The target is the head-tail adaptor from Pectinatus.

Target sequence: MRIGKMNRRITLLKPVREDDEYGGAKTVYISTCTLWAEFLRPNFREQTLEGVGSAVILTQGIRLRPIEVEKEWRVECGERLYNVLHVDASVPSEIILTTQEVER

Starting minibinder: QLDYYEAENITLEYAKEALEEIKEQGDINDAWEFIFYLQWKVKKGEIKDPDIIKFLIEQFEKLYNSKDPEIRKHRLYIKLMREELEKILKRLQ

Predicted complex (target, then binder):
Amino acid sequence: MRIGKMNRRITLLKPVREDDEYGGAKTVYISTCTLWAEFLRPNFREQTLEGVGSAVILTQGIRLRPIEVEKEWRVECGERLYNVLHVDASVPSEIILTTQEVER
Amino acid sequence: QLDYYEAENITLEYAKEALEEIKEQGDINDAWEFIFYLQWKVKKGEIKDPDIIKFLIEQFEKLYNSKDPEIRKHRLYIKLMREELEKILKRLQ
């Protein structure tokens, strides 16, 4: 894998709470930016839940240049949609997202 | 490719020169990504220089009026970011 090779075109989607006039709330997504990203190898992660045991989830790592993105934002790439589970901004020159594909 | 994202202290001159170099390398998409990055640093309080904030407001106005379809699809967000920058600038004055 080449460091810094970004060959996938993605769009970031920010969740925005939309209040209705009758006290309900819903989440809508607005697009913020379309940019180049690198998709890392998918990863299976074992997750231990208190009182439930362990579960396995499939995650997709996505590398970007630094930009505003937070947990629960979504990434759109082609026809696929990914929910952001974690944002790693520990290295100043990059951001690595841990995501999970969601159904559209 | 120069790493414009590792600068520790961003001045107006640096921001302008970096943006122009990115544009000269022929990748307009990298230029507007850098503008969004700088706006985020202002939002986080890491950039407080009013002249940089004024510069960014001008850049977001240009983005809002862009003819590039990939930029135009984000016009709502671009407008919101410009308005946020204008509010921050007023608080500094």

Nothing here was measured; every structure and every effect on binding is a computed prediction.

## Mutant 1: E70Y

E70Y, in binder helix 4, was predicted to weaken binding greatly. The glutamate had formed a salt bridge with target R9 and rested against T34, whereas the mutant could not be placed reliably. A bulky, uncharged ring may fit poorly there.

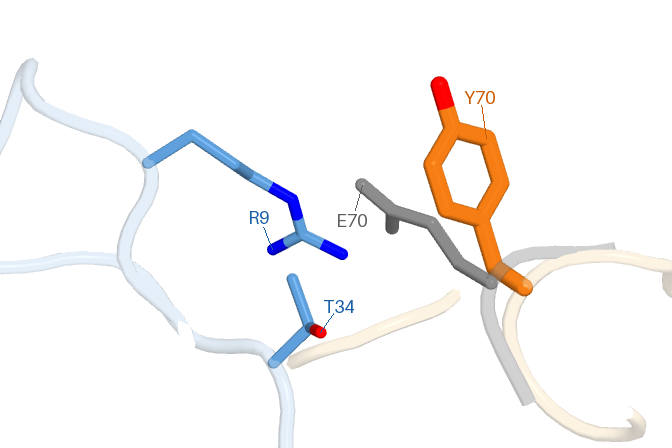
E70Y beside target R9 and T34, with the old side chain in gray, the new one in orange and target residues in blue. Throughout, dashed lines are the polar contacts of just the one model drawn; the discussion ignores those that don't recur across predictions.

## Mutant 2: E17K

E17K, in helix 1, was predicted to strengthen binding and became the baseline. Neither side chain kept steady contact with the target, so the contacts did not explain the benefit of this charge reversal.

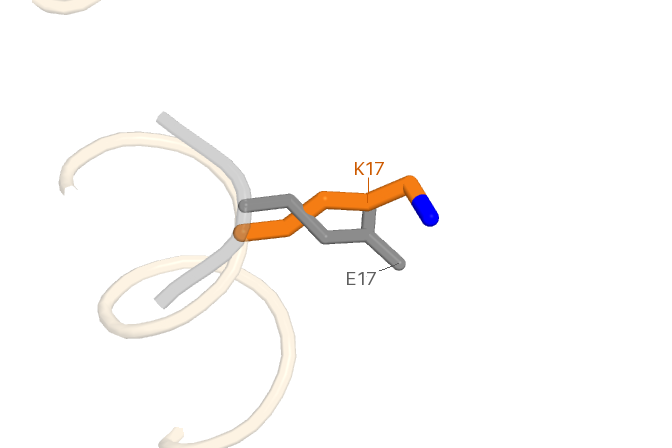
E17K, with no target residue near enough to be drawn.

## Mutant 3: E70I, K73R

Together, E70I and K73R in helix 4 were predicted to be tolerated, but were not kept. Isoleucine gave up the salt bridge to target R9 and lay against T34. Arginine retained the backbone hydrogen bond to target S31 and traded a hydrogen bond to T34 for a salt bridge with E76. The gains may have offset the losses.

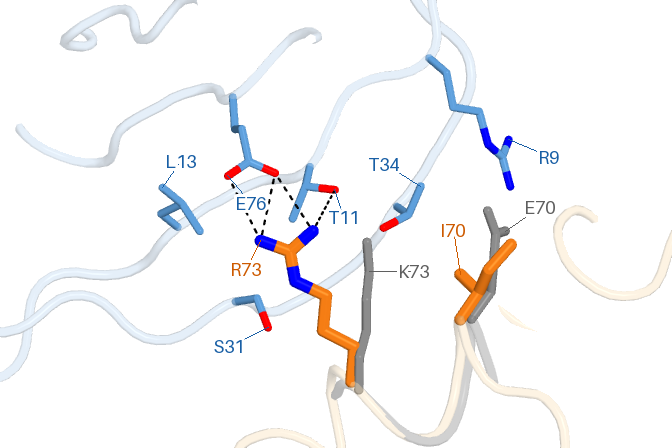
K73R and E70I among target R9, T11, S31, T34 and E76.

## Mutant 4: E33Q, E70R, H74E

With E33Q in helix 2 and E70R and H74E in helix 4, the binder was far less likely to bind, by the model. No dependable pose emerged. Binder E33 had touched target L35, and H74 had lain along the S31–T34 strand, hydrogen bonding to S31 and T34. Disturbing that fit, or setting an arginine opposite target R9, could each have been costly.

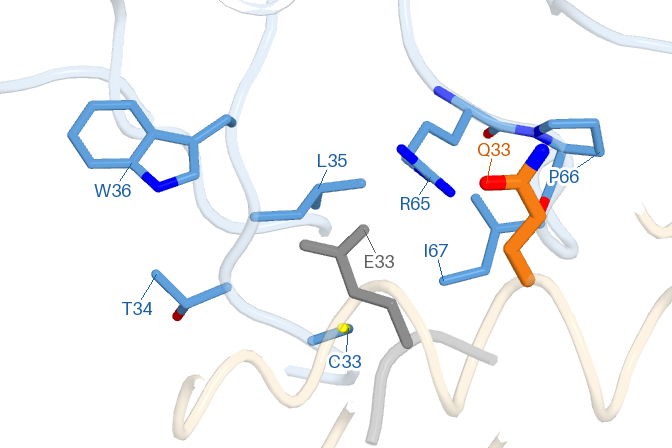
E33Q laid onto the earlier pose, near target L35, R65 and I67.

## Mutant 5: W40D

W40D, in helix 2, was predicted to destabilize the complex severely. The tryptophan had covered target I67 and E68, and without it the model found no convincing arrangement. Aspartate probably removed needed nonpolar surface while bringing a negative charge toward E68.

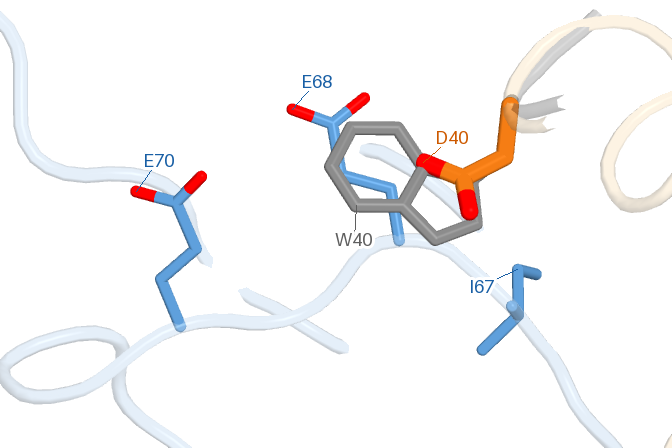
W40D laid onto the earlier pose, with target I67, E68 and E70.

## Mutant 6: E33D, F36N, H74F

The combination of E33D and F36N in helix 2 with H74F in helix 4 was predicted to be highly damaging. D33 formed a salt bridge with target R65, but N36 only grazed T32, where phenylalanine had nestled against C33 and I67. F74 still lay along the target strand, without histidine's hydrogen bonds. Binder Y5, E6 and N29 also lost contacts, and new ones elsewhere apparently did not compensate. No single change could be blamed.

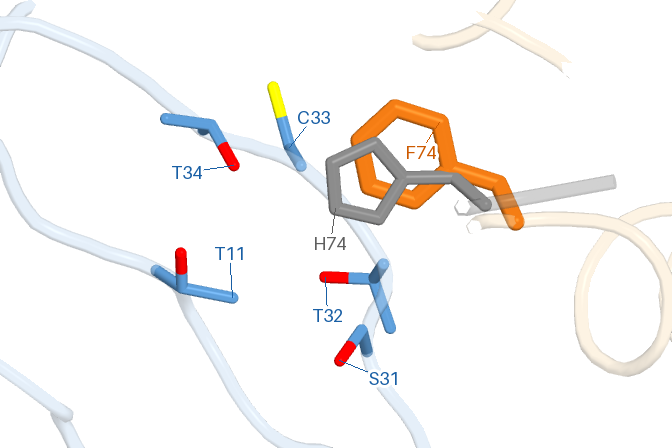
H74F against target T11 and S31–T34.

## Mutant 7: Y5H

Y5H, in the binder's N-terminal loop, was predicted to weaken binding sharply. Tyrosine had leaned on target R65 and P66, while histidine met P66 and S93. The smaller, more polar ring may have covered this patch less well, although so modest a shift hardly explained the size of the effect.

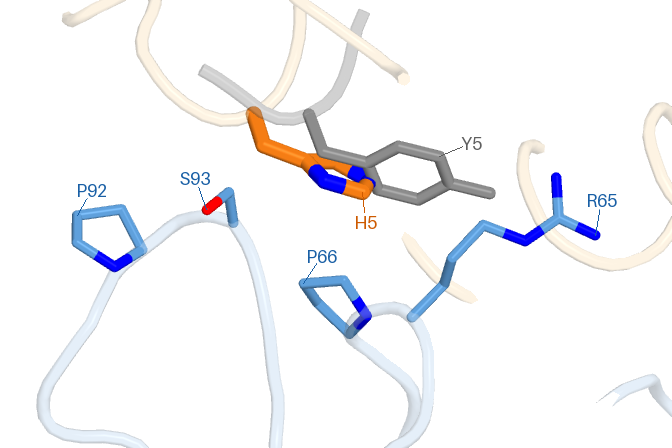
Y5H near target R65, P66, P92 and S93.

## Mutant 8: E70Q

The helix 4 change E70Q was predicted to weaken binding. The salt bridge to target R9 disappeared, and glutamine found no lasting partner. Since the two side chains are similar in size, the charge probably helped here, though mutant 3 suggested that other contacts could replace it.

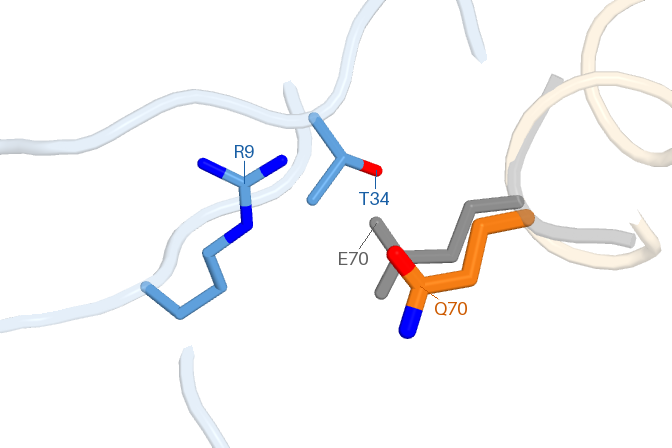
E70Q with target R9 and T34.

## Mutant 9: W32N, E33S

W32N and E33S, both in helix 2, were predicted to be advantageous, and the pair joined E17K in the baseline. W32 had only brushed target T34, and asparagine made no steady contact. Serine lightly touched target C33–L35 and I67, where glutamate had rested on L35.

Smaller side chains may have let the binder settle differently. Its D3 gained a salt bridge with target R65, D27 a hydrogen bond to target W36, and W40 contact with P66, while binder N29 and K73 lost hydrogen bonds to R9 and T34, respectively.

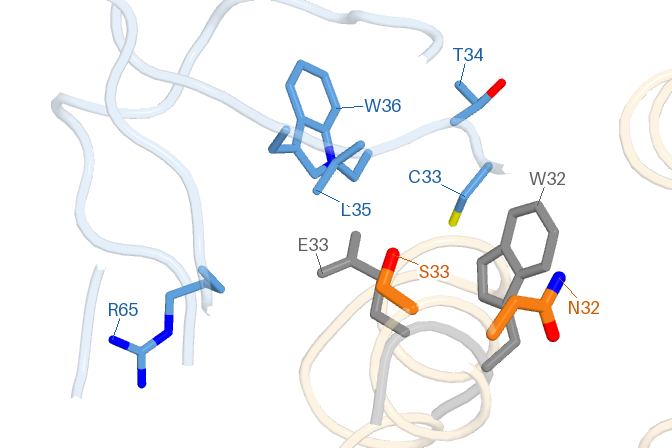
E33S and W32N facing target C33–W36 and R65.

## Mutant 10: Y5L, E6D, K43R

Y5L and E6D in the N-terminal loop, with K43R in helix 2, were predicted to destabilize the complex. Leucine met target P92 instead of R65 and P66, and the shorter aspartate lost touch with S93. Arginine behaved like lysine, pairing with target E68 near the like-charged K14. The loop changes seemed the likelier cause, especially as binder D3 also lost its salt bridge.

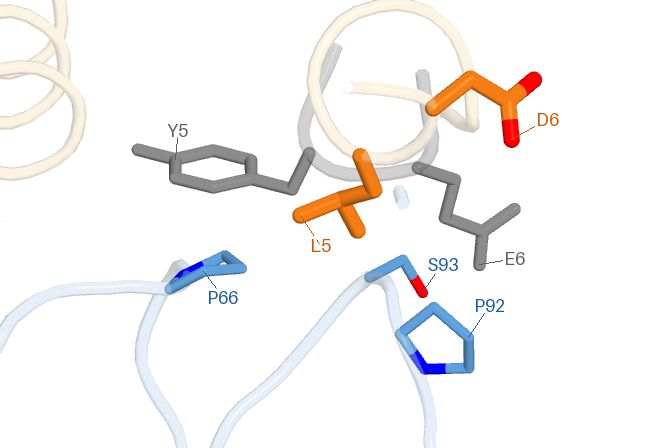
Y5L and E6D near target P66, P92 and S93, with the old binder laid onto the new pose.

## Mutant 11: F36Y, K73A

By the model, F36Y in helix 2 plus K73A in helix 4 made the binder much less likely to bind. Its placement became uncertain. F36 had sat against target C33 and I67, where an added hydroxyl might not fit. K73 had bonded to target S31 through the backbone, which alanine could in principle also do, so the cause remained unclear.

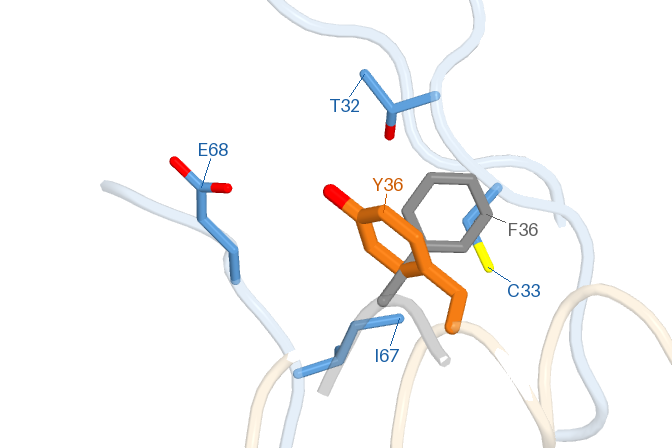
F36Y beside target T32, C33, I67 and E68.

## Mutant 12: Q39R

Q39R, in helix 2, was predicted to leave binding about the same and was not retained. Arginine formed a salt bridge with target E68, where glutamine had made no steady contact. Binder K43 already paired with E68, so another positive charge may have added little.

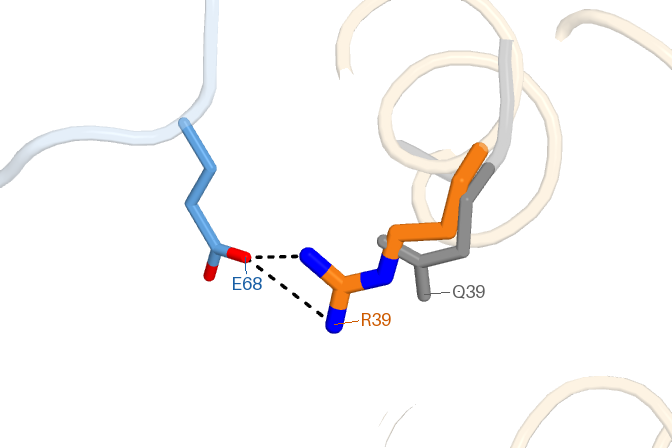
Q39R and target E68.

## Mutant 13: D3A, D27G, N29Q

A large loss of binding was predicted for the loop changes D3A and D27G combined with N29Q in helix 2. The mutant had no trustworthy pose. D3 had paired with target R65, D27 had paired with R9 and hydrogen bonded to target W36, and N29 had touched T34. Removing acidic partners from both arginines was a plausible cause.

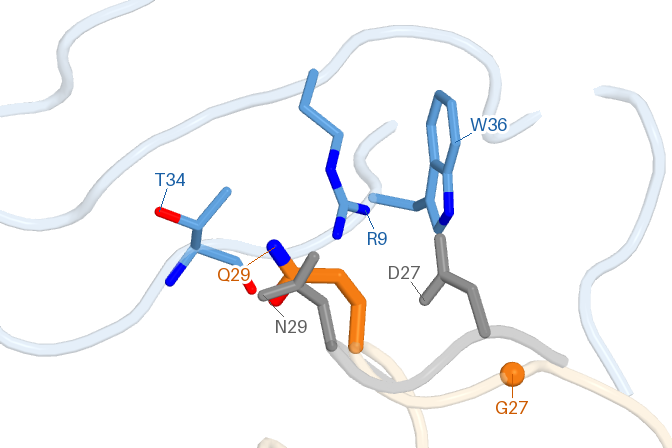
N29Q and D27G laid onto the earlier pose, near target R9, T34 and W36.

## Mutant 14: N29K, K43A, Y77F

N29K and K43A in helix 2, with Y77F in helix 4, were predicted to be very damaging. The model could not settle on a complex. Lysine in place of N29, which had touched target T34, may have been repelled by nearby R9. Alanine could not keep the salt bridge to target E68, and the ring that had covered I30 and T32 lost its hydroxyl. These effects could not be separated.

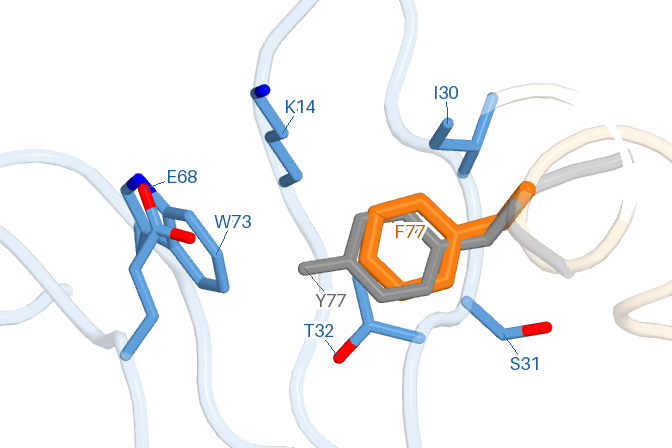
Y77F laid onto the earlier pose, near target K14, I30, T32 and E68.

## Mutant 15: F36L, K73L

F36L in helix 2 and K73L in helix 4 were predicted to destabilize the complex strongly. No reliable binding mode remained to compare with the old contacts, F36 on target C33 and I67 and the K73 backbone on S31. As in mutant 11, the ring was altered and the positive charge removed together, so either might have mattered.

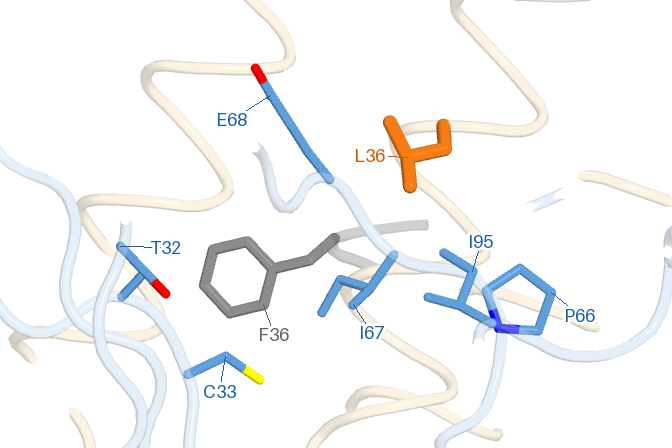
F36L laid onto the earlier pose, near target C33, I67 and I95.

## Mutant 16: Q25Y

The predicted effect of Q25Y, in helix 1, was neutral, and the baseline stood. Glutamine had just skimmed target M1, and tyrosine held no contact, consistent with a position at the fringe of the interface.

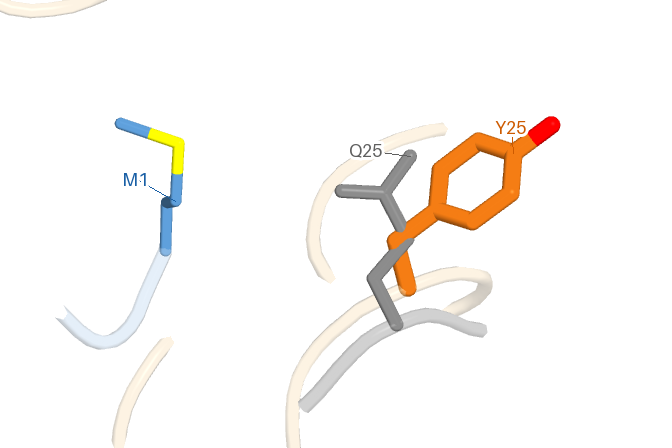
Q25Y near target M1.

## Mutant 17: S33W, F36N, F60K

S33W and F36N in helix 2, with F60K in helix 3, were predicted to stabilize the complex, and all were carried forward. Where serine had made only glancing contacts, tryptophan lay against target R65 and I67 and hydrogen bonded to the P66 backbone. N36 gave up target C33 but stayed on I67 and bonded to the T32 backbone. Neither residue at position 60 held a target contact. Binder D30 replaced D3 as the partner of R65, and K73 regained its bond to T34.

F36N had also been part of mutant 6, so its value may depend on its neighbors, perhaps with W33 supplying the lost aromatic surface.

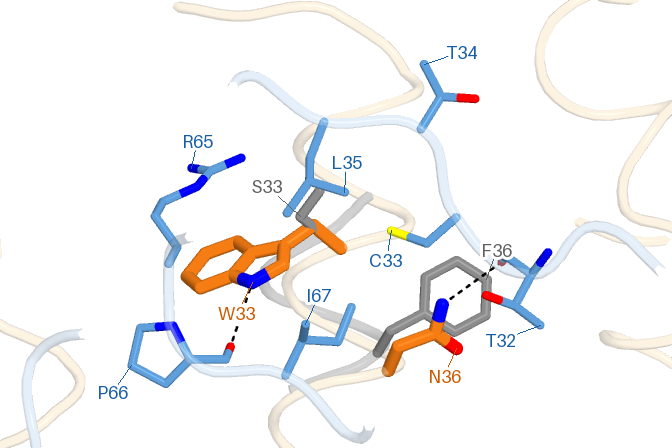
S33W and F36N against target T32–L35 and R65–I67.

## Mutant 18: Y5W, N29D

Y5W in the N-terminal loop and N29D in helix 2 were predicted to be tolerated, and neither was adopted. Tryptophan kept tyrosine's contacts with target P66 and S93 and reached P92. Aspartate stayed against target R9 and T34 and added a salt bridge to R9, possibly redundant with that from binder D27.

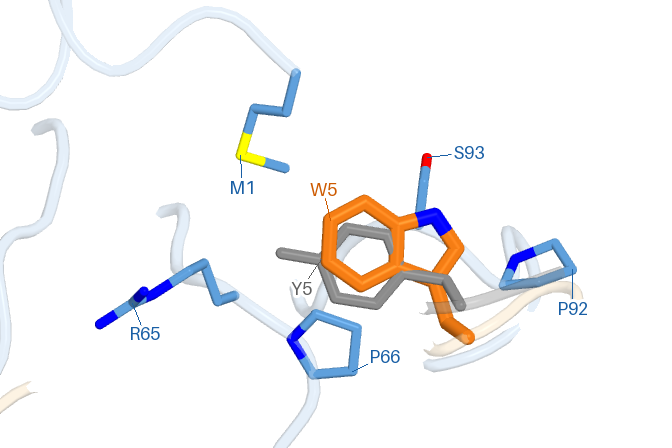
Y5W near target R65, P66, P92 and S93.

## Mutant 19: Y37H, L76V

Little change in binding was predicted for Y37H in helix 2 with L76V in helix 4, so the baseline stayed. Histidine remained on target P66 and added a hydrogen bond to its backbone, while valine touched I30 as leucine had. The smaller side chains apparently did much the same jobs.

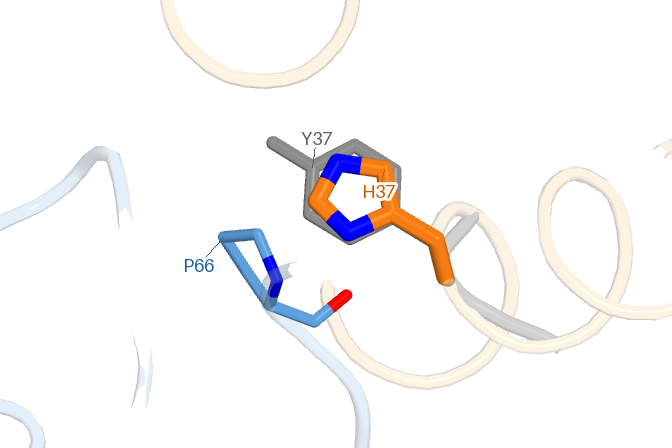
Y37H against target P66.

## The resulting design

Mutant 17 was the best overall. It carried E17K, W32N, E33W, F36N and F60K relative to the start, and was predicted to bind far more strongly, with a confidently modelled interface.

Final sequence: QLDYYEAENITLEYAKKALEEIKEQGDINDANWFINYLQWKVKKGEIKDPDIIKFLIEQKEKLYNSKDPEIRKHRLYIKLMREELEKILKRLQ

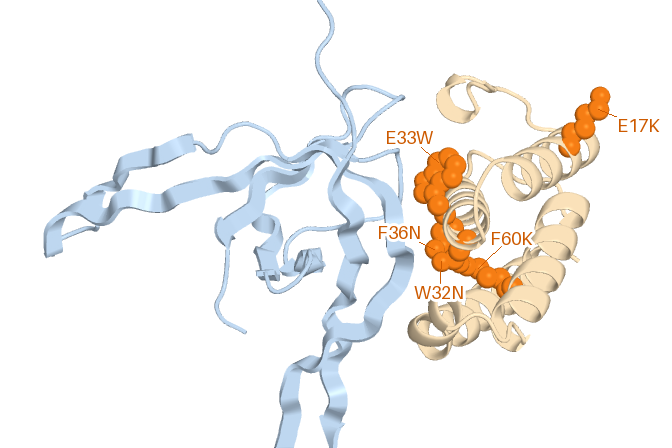
The final complex, with the target in pale blue, the binder in pale orange and side chains that differ from the start as orange spheres.

## What the predictions favor

The predictions favored aromatic cover for the target's R65–E68 loop, supplied by binder Y5, W33, Y37 and W40. Aspartate at 40 and histidine at 5 were each very damaging alone, while tryptophan at 5 and histidine at 37 were tolerated in combinations.

Along the target's I30–T34 strand, they favored hydrogen bonds from binder N36, K73 and H74, with nonpolar contact from L76 and Y77. N36 was favorable only in the mutant that also brought W33 and K60. Every mutant that replaced H74 or removed the positive charge at 73 fared much worse, though each carried other changes.

Around these surfaces, the model favored complementary charges, with binder D27 at target R9, D30 at R65 and K43 at E68. Extra salt bridges to partners already paired brought no clear gain. The changes to avoid, by these predictions, were shrinking the rings at 5 or 40, stripping the loop aspartates, placing positive charge near target R9, and swapping binder E70 alone for glutamine or tyrosine.